# Designing a nanobody against a tetratricopeptide repeat protein

The target is a tetratricopeptide repeat protein from Streptomyces tubercidicus.

Target sequence: CASTARLTMIATTGSCHLPGTTPHPLSRTNSLGQAKSWDTLGYTHHHLGHHTQAITCYQHAHNLFRDLGDRYHEADILTHLGDTHHAAGNARAAHDAWQHALAILTDLDHPDADTVHAKLAPHRDHAL

Starting nanobody, numbered sequentially like the target: EVQLAESGGGLVEPGGSLRLSCAASGRTSGIGPMGWGRQAPGKQRELVATIGRSGSTEYVDSVKGRFTISRDNAKNTVYLQMNSLKPEDTAVYYCNAKVWSTKTRLVDSWGQGTQVTVSS

Co-folded model of the target and the binder:
């Protein structure tokens, strides 16, 4: 899957896979592109209501951004993952993902931490 | 654009105290860490104290225990309380803010500086 149109097509057919390759150290630009593609596919599935597929896509994107050391985008993906879990009714998983994103953004001293902190407001439902 | 305005510098005897203030204005919503740097004659500018949005602080060893940085996020203002000043603290002190110019790009913004002189 090399293009956004192909990734969108895969998303509408319910598949959430990119060609399975282990990133070569000399191919870090490829890993960034793959991470962005998984992010886009996750977004598409999320807004189509395909929560399981979105979660899988976001997990792939998370792993790639984490391995690249791209801390901001790692946090951004974790925020999206939390949003998808929340939409799917998985309150504990949403909380855990948002807490992880908040920890990264706080360590970066990034103002987006305020936005993620708001998602963890005390009156929100929690799965125990 | 973020503008930084320092105040509070001056001449002081060894062992004395000064309190520096710095107010940020302009597009302040992207400000992350704030801090103070100093540049002594003939030396490179160095950060001496930093403070995060959450209040987490770091200091260089030469000022630990003598300098205290604090921050008022509502006023976008950072302060440096300098106690037990030594002649080696003589420098131009610059306010620093690190600003997220995009979601992923952090750039330094520096004030004009305020002179601190510690002498006999």
């Amino acid at each position: 899957c090399a293009s956004t149109a192909r990734l969108t097509m895969i998303a509408t057919t319910g598949s959430c896979h990119l060609p399975g390759t282990t990133p070569h150290p000399l191919s870090r630009t490829n890993s960034l592109g793959q991470a962005k593609s998984w992010d886009t596919l996750g977004y598409t599935h999320h807004h189509l209501g395909h929560h399981t597929q979105a979660i899988t896509c976001y997990q792939h994107a998370h792993n790639l951004f984490r391995d690249l050391g791209d801390r901001y985008h790692e946090a951004d993906i974790l925020t999206h993952l939390g949003d998808t879990h929340h939409a799917a009714g998985n309150a504990r998983a949403a909380h855990d993902a948002w807490q992880h994103a908040l920890a990264i953004l706080t360590d970066l001293d990034h103002p987006d931490a305020d936005t993620v902190h708001a998602k963890l407001a005390p009156h929100r439902d929690h799965a125990l | 654009e973020v503008q930084l305005a320092e105040s509070g510098g001056g001449l002081v005897e060894p062992g004395g105290s000064l309190r520096l203030s710095c107010a940020a204005s302009g597009r302040t919503s992207g400000i992350g860490p704030m801090g103070w740097g100093r540049q002594a004659p003939g030396k490179q500018r160095e950060l001496v104290a930093t403070i995060g949005r959450s209040g987490s602080t770091e200091y260089v060893d030469s000022v630990k225990g003598r300098f205290t940085i604090s921050r008022d996020n509502a006023k976008n203002t950072v302060y440096l309380q300098m106690n037990s000043l030594k002649p080696e603290d003589t420098a131009v002190y610059y306010c620093n803010a690190k600003v997220w110019s995009t979601k992923t790009r952090l750039v330094d913004s520096w004030g004009q500086g305020t002179q601190v002189t510690v002498s006999s």

All structures and effects on binding here are computed rather than measured, and may be mistaken.

## Side chains in CDR3 and CDR2

Trial 1 makes the change T104->R in the binder's CDR3, and it ranks lower than the starting design. The start therefore remains the reference, the best design so far and the one on which each change is made. Arginine replaces a short polar side chain with a long, positive one. Neither version can be placed reliably on the target, so no contact explains the drop.

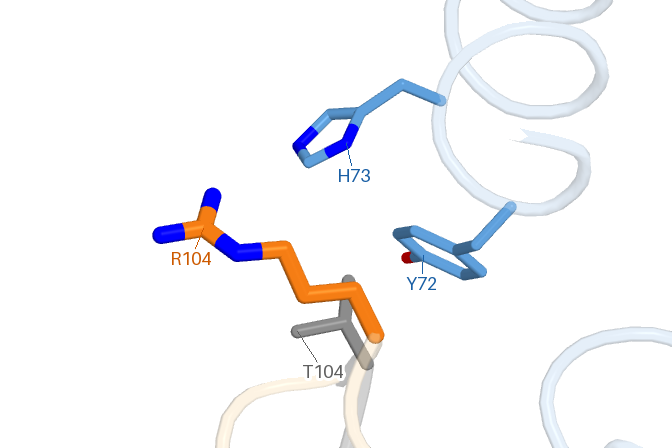
T104->R near target Y72 and H73, with the old side chain in gray, the new one in orange and target residues in blue. Here and below, any dashes link polar atoms that lie close in one sampled model; a bond that most other predictions lack is treated as absent in the text.

Trial 2, R53->K in CDR2, ranks about level with the reference. While the reference has no dependable placement, the binder's K53 rests against target D109 and makes a backbone hydrogen bond to it. Keeping the positive charge may be why the ranking hardly moves. The change is not carried forward.

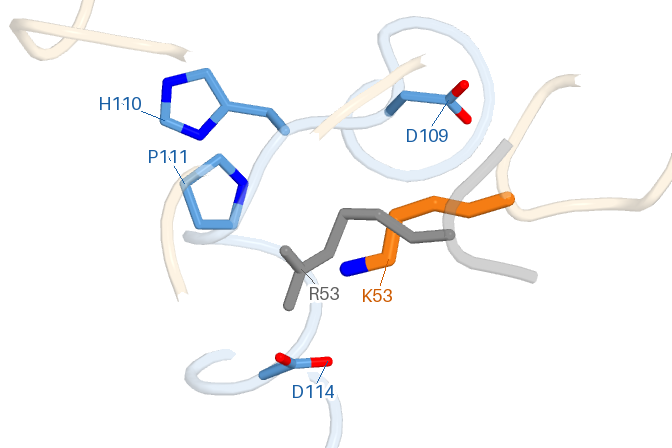
R53->K with target D109, H110, P111 and D114.

In trial 3, the CDR3 change K103->L ranks worse. Leucine keeps a hydrocarbon surface but gives up lysine's charged tip. That charge could matter, although the binding geometry is uncertain both before and after, and no lost contact can be identified. The binder keeps K103.

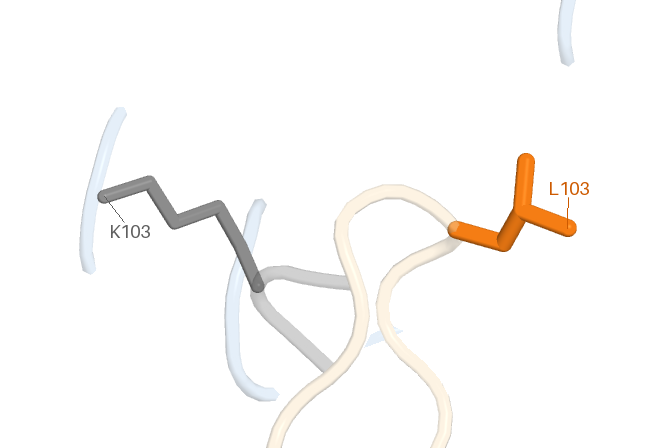
K103->L, with the old binder laid onto the new pose and no target residue close enough to draw.

Trial 4 puts leucine into CDR2 with R53->L, and the design ranks lower. Again, neither version settles convincingly on the target. Since lysine is tolerated here and leucine is not, a reasonable inference is that the position prefers a long, positive side chain.

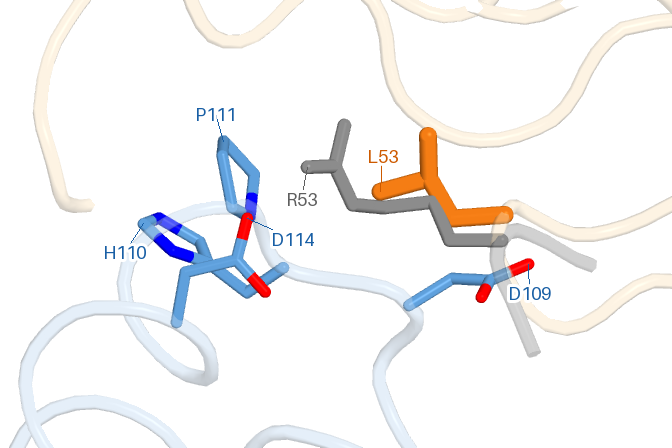
R53->L with target D109, H110, P111 and D114.

## Glycines in CDR1 and CDR2

Trial 5, G32->L in CDR1, ranks below the reference. Glycine takes little room and allows backbone shapes that other residues disfavor, so leucine may crowd or strain the loop. With no trustworthy placement for either design, this remains a guess.

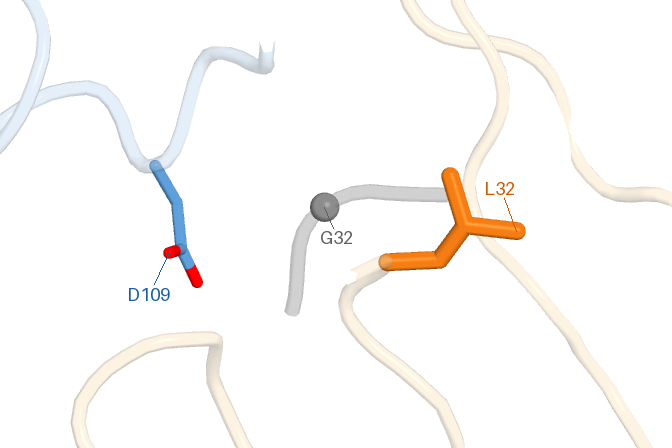
G32->L beside target D109.

With G30->D, also in CDR1, trial 6 ranks higher and becomes the reference. The previously uncertain binder now has a defined position, in which its D30 just grazes target P111. So faint a contact does not explain the gain. Aspartate is less flexible than glycine and may help by restricting the shapes CDR1 can adopt.

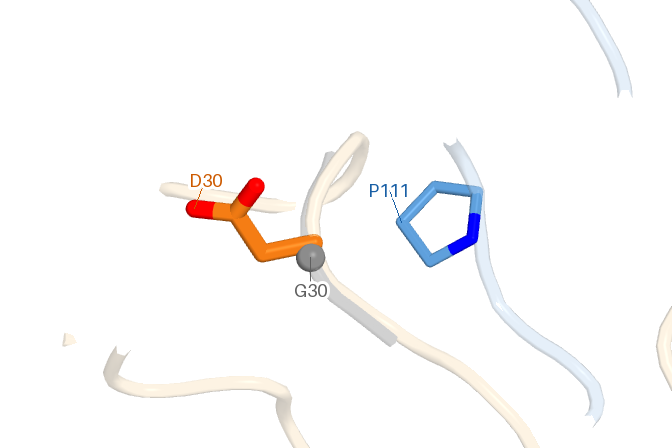
G30->D beside target P111.

Trial 7 adds G52->H in CDR2 and ranks better. The binder's glycine only brushes D109, which lies in a target loop. Histidine lies against that aspartate and forms a hydrogen bond with it. Its ring supplies both surface and a hydrogen bond donor, a combination that suits an acidic partner and probably accounts for the gain. The reference now carries D30 and H52.

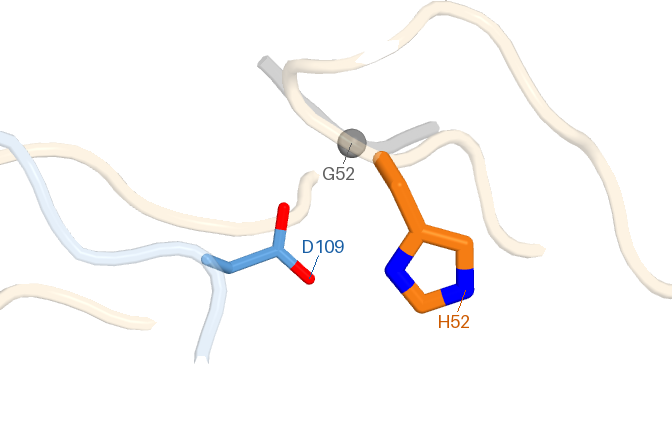
G52->H beside target D109.

## Around target D109, D114 and Y72

In trial 8, R53->S in CDR2 ranks far lower. In the reference, the binder's R53 makes a backbone hydrogen bond to target D109, lies along D109 and P111, and forms a salt bridge with target D114. Serine keeps the backbone bond and adds a hydrogen bond to D109, but loses the packing and the salt bridge. The added bond apparently cannot replace arginine's reach and charge, and R53 stays.

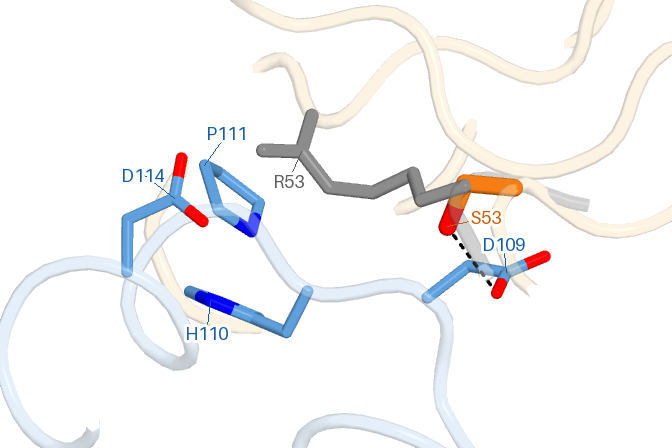
R53->S with target D109, H110, P111 and D114.

Trial 9 makes the CDR3 change T104->S, which ranks far worse. Both threonine and serine sit against target Y72, but the binder's neighboring K103 loses its packing against target D112. Serine lacks only a methyl group, yet that branch may help hold the loop in a shape that positions K103. A chemically conservative change can thus have consequences at the next residue. T104 is retained.

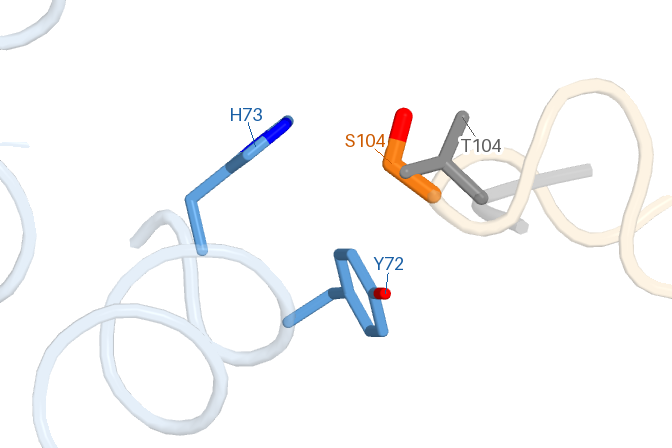
T104->S with target Y72 and H73.

For trial 10 the change is P33->S in CDR1, and the design ranks higher. The binder's proline presses against target D109, whereas serine makes only glancing contact, so the contacts offer no clear reason for the gain. Removing the rigid ring might let the loop relax or leave more room around D109. S33 joins D30 and H52 in the reference.

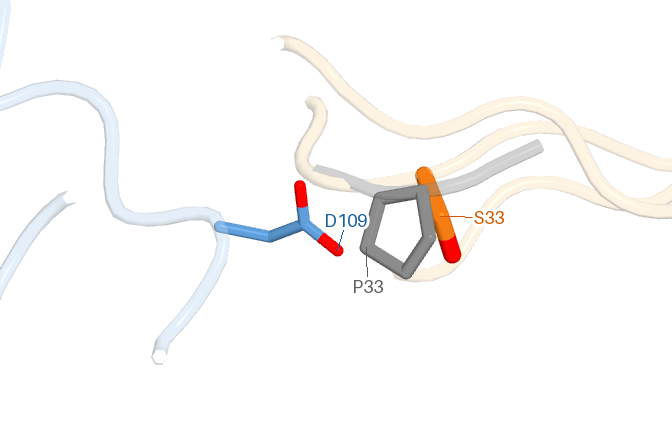
P33->S beside target D109.

Trial 11, R53->H in CDR2, ranks far below this reference. Histidine preserves the backbone hydrogen bond to target D109 and the packing against D109 and P111. It even reaches target D114, touching it and forming a hydrogen bond, but the salt bridge is gone. Because histidine is mostly uncharged near neutral pH, the result suggests that a hydrogen bond to D114 is a poor substitute for a charge pair.

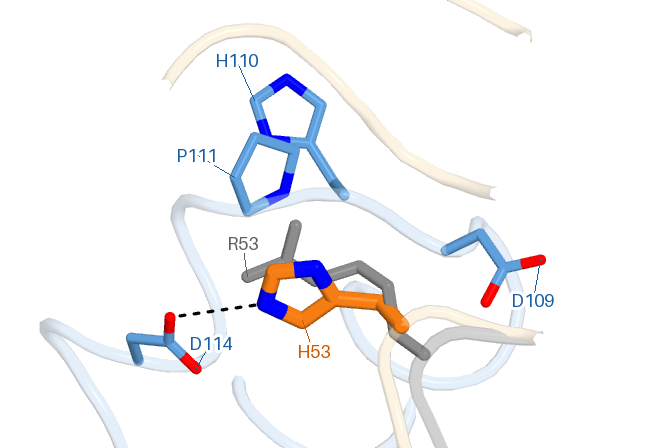
R53->H with target D109, H110, P111 and D114.

## Other positions along CDR1 and CDR2

Trial 12 introduces S29->A in CDR1 and ranks about the same as the reference. Either residue only skims target P111. The serine hydroxyl has no hydrogen bond to the target, which may be why removing it matters so little. The reference keeps S29.

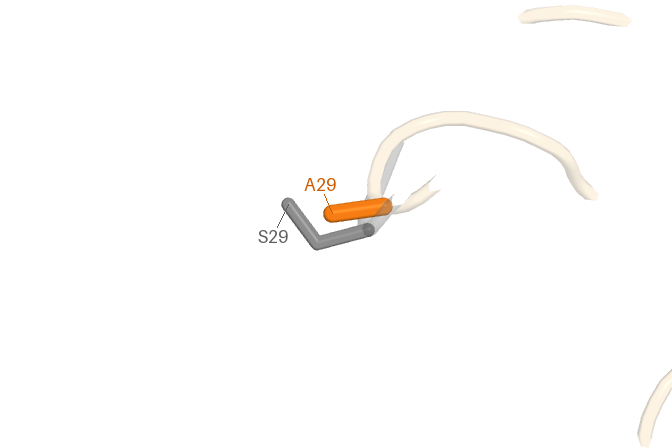
S29->A, with no target residue close enough to draw.

In trial 13, E58->D in CDR2 leaves the ranking essentially unchanged. Neither residue has a lasting contact with the target. Shortening the side chain while keeping its negative charge seems to leave the interface undisturbed, and the change is not adopted.

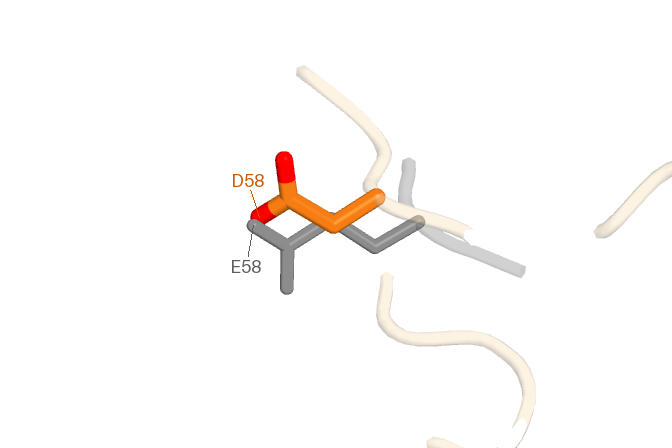
E58->D, with no target residue near enough to show.

## Facing the target loop at D109 and H110

Trial 14 repeats R53->L, now alongside D30, H52 and S33, and it ranks worse. Leucine retains the backbone hydrogen bond to target D109 and the packing against D109 and P111, and it also meets target H110. It cannot, however, form arginine's salt bridge with target D114. Serine, histidine and leucine all lose that bridge and all rank lower, while lysine ranks level in the starting design. Together they point to positive charge as the important property at this position.

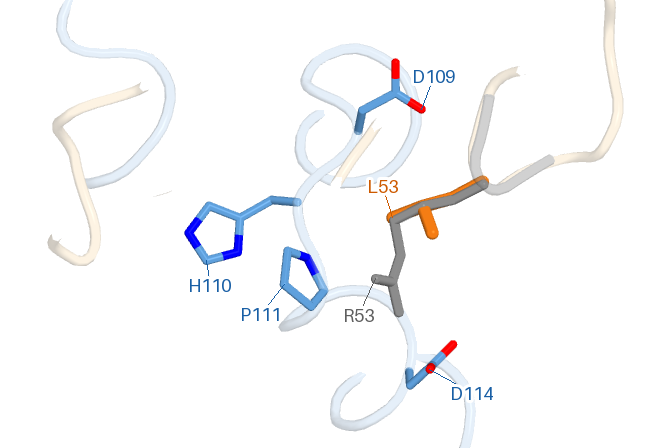
R53->L beside target D109, H110, P111 and D114.

Trial 15, G32->K in CDR1, ranks lower than the reference. Glycine has only marginal contact with target D109. Lysine lies against it, forms a salt bridge with it and donates a hydrogen bond to the backbone of target L108. The binder's S54 also gains a backbone hydrogen bond to D109. These added contacts do not explain the drop. Since leucine also ranks lower here, the loop may need glycine's small size or backbone freedom, and G32 stays.

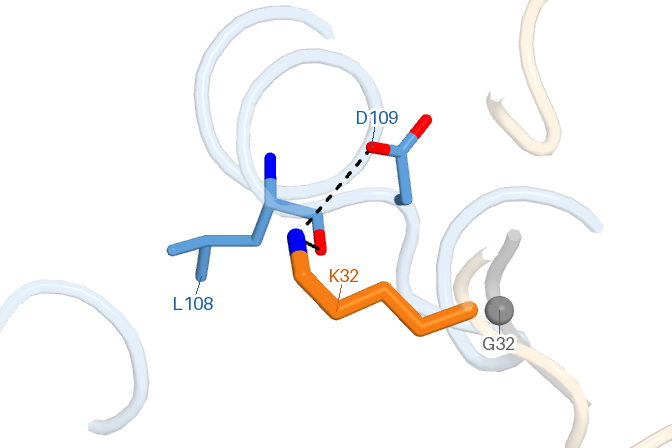
G32->K with target L108 and D109.

## The interface as a whole

The best design is the reference from trial 10, which combines G30->D, G52->H and P33->S. It ranks far higher than the start, and its interface is predicted with moderate confidence.

Final nanobody: EVQLAESGGGLVEPGGSLRLSCAASGRTSDIGSMGWGRQAPGKQRELVATIHRSGSTEYVDSVKGRFTISRDNAKNTVYLQMNSLKPEDTAVYYCNAKVWSTKTRLVDSWGQGTQVTVSS

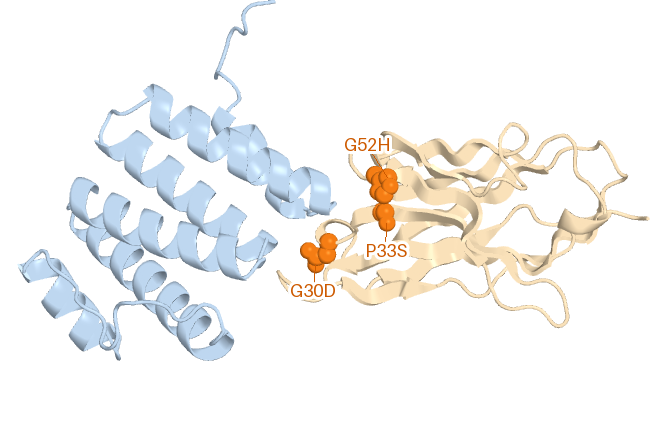
The final complex, with the target in pale blue, the binder in pale orange and the side chains that differ from the start as orange spheres.

The predictions favor a binder that surrounds the target's D109 and H110 loop and offers positive charges to the nearby helical residues D112 and D114. In CDR2, this means histidine at 52 to lie against D109 and hydrogen bond with it, and a long, positive side chain at 53, where arginine crosses target P111 to pair with D114.

In CDR3, the binder's W100 spreads its large aromatic surface over target L108, H110 and P111 and hydrogen bonds to the backbone of D109, although no trial tests a replacement. The binder's K103 lies against target Y72 and D112, makes a backbone hydrogen bond to H110 and forms a salt bridge with D112, which again suggests a need for length and positive charge. At binder position 104, against target Y72, threonine is favored over both serine and arginine.

CDR1 touches the target only lightly, and there the predictions favor aspartate at 30, glycine at 32 and serine at 33, perhaps for their effect on loop shape. They argue against removing the positive charge at 53 or 103, trimming or enlarging T104, and placing a large side chain at 32, even one that adds contacts.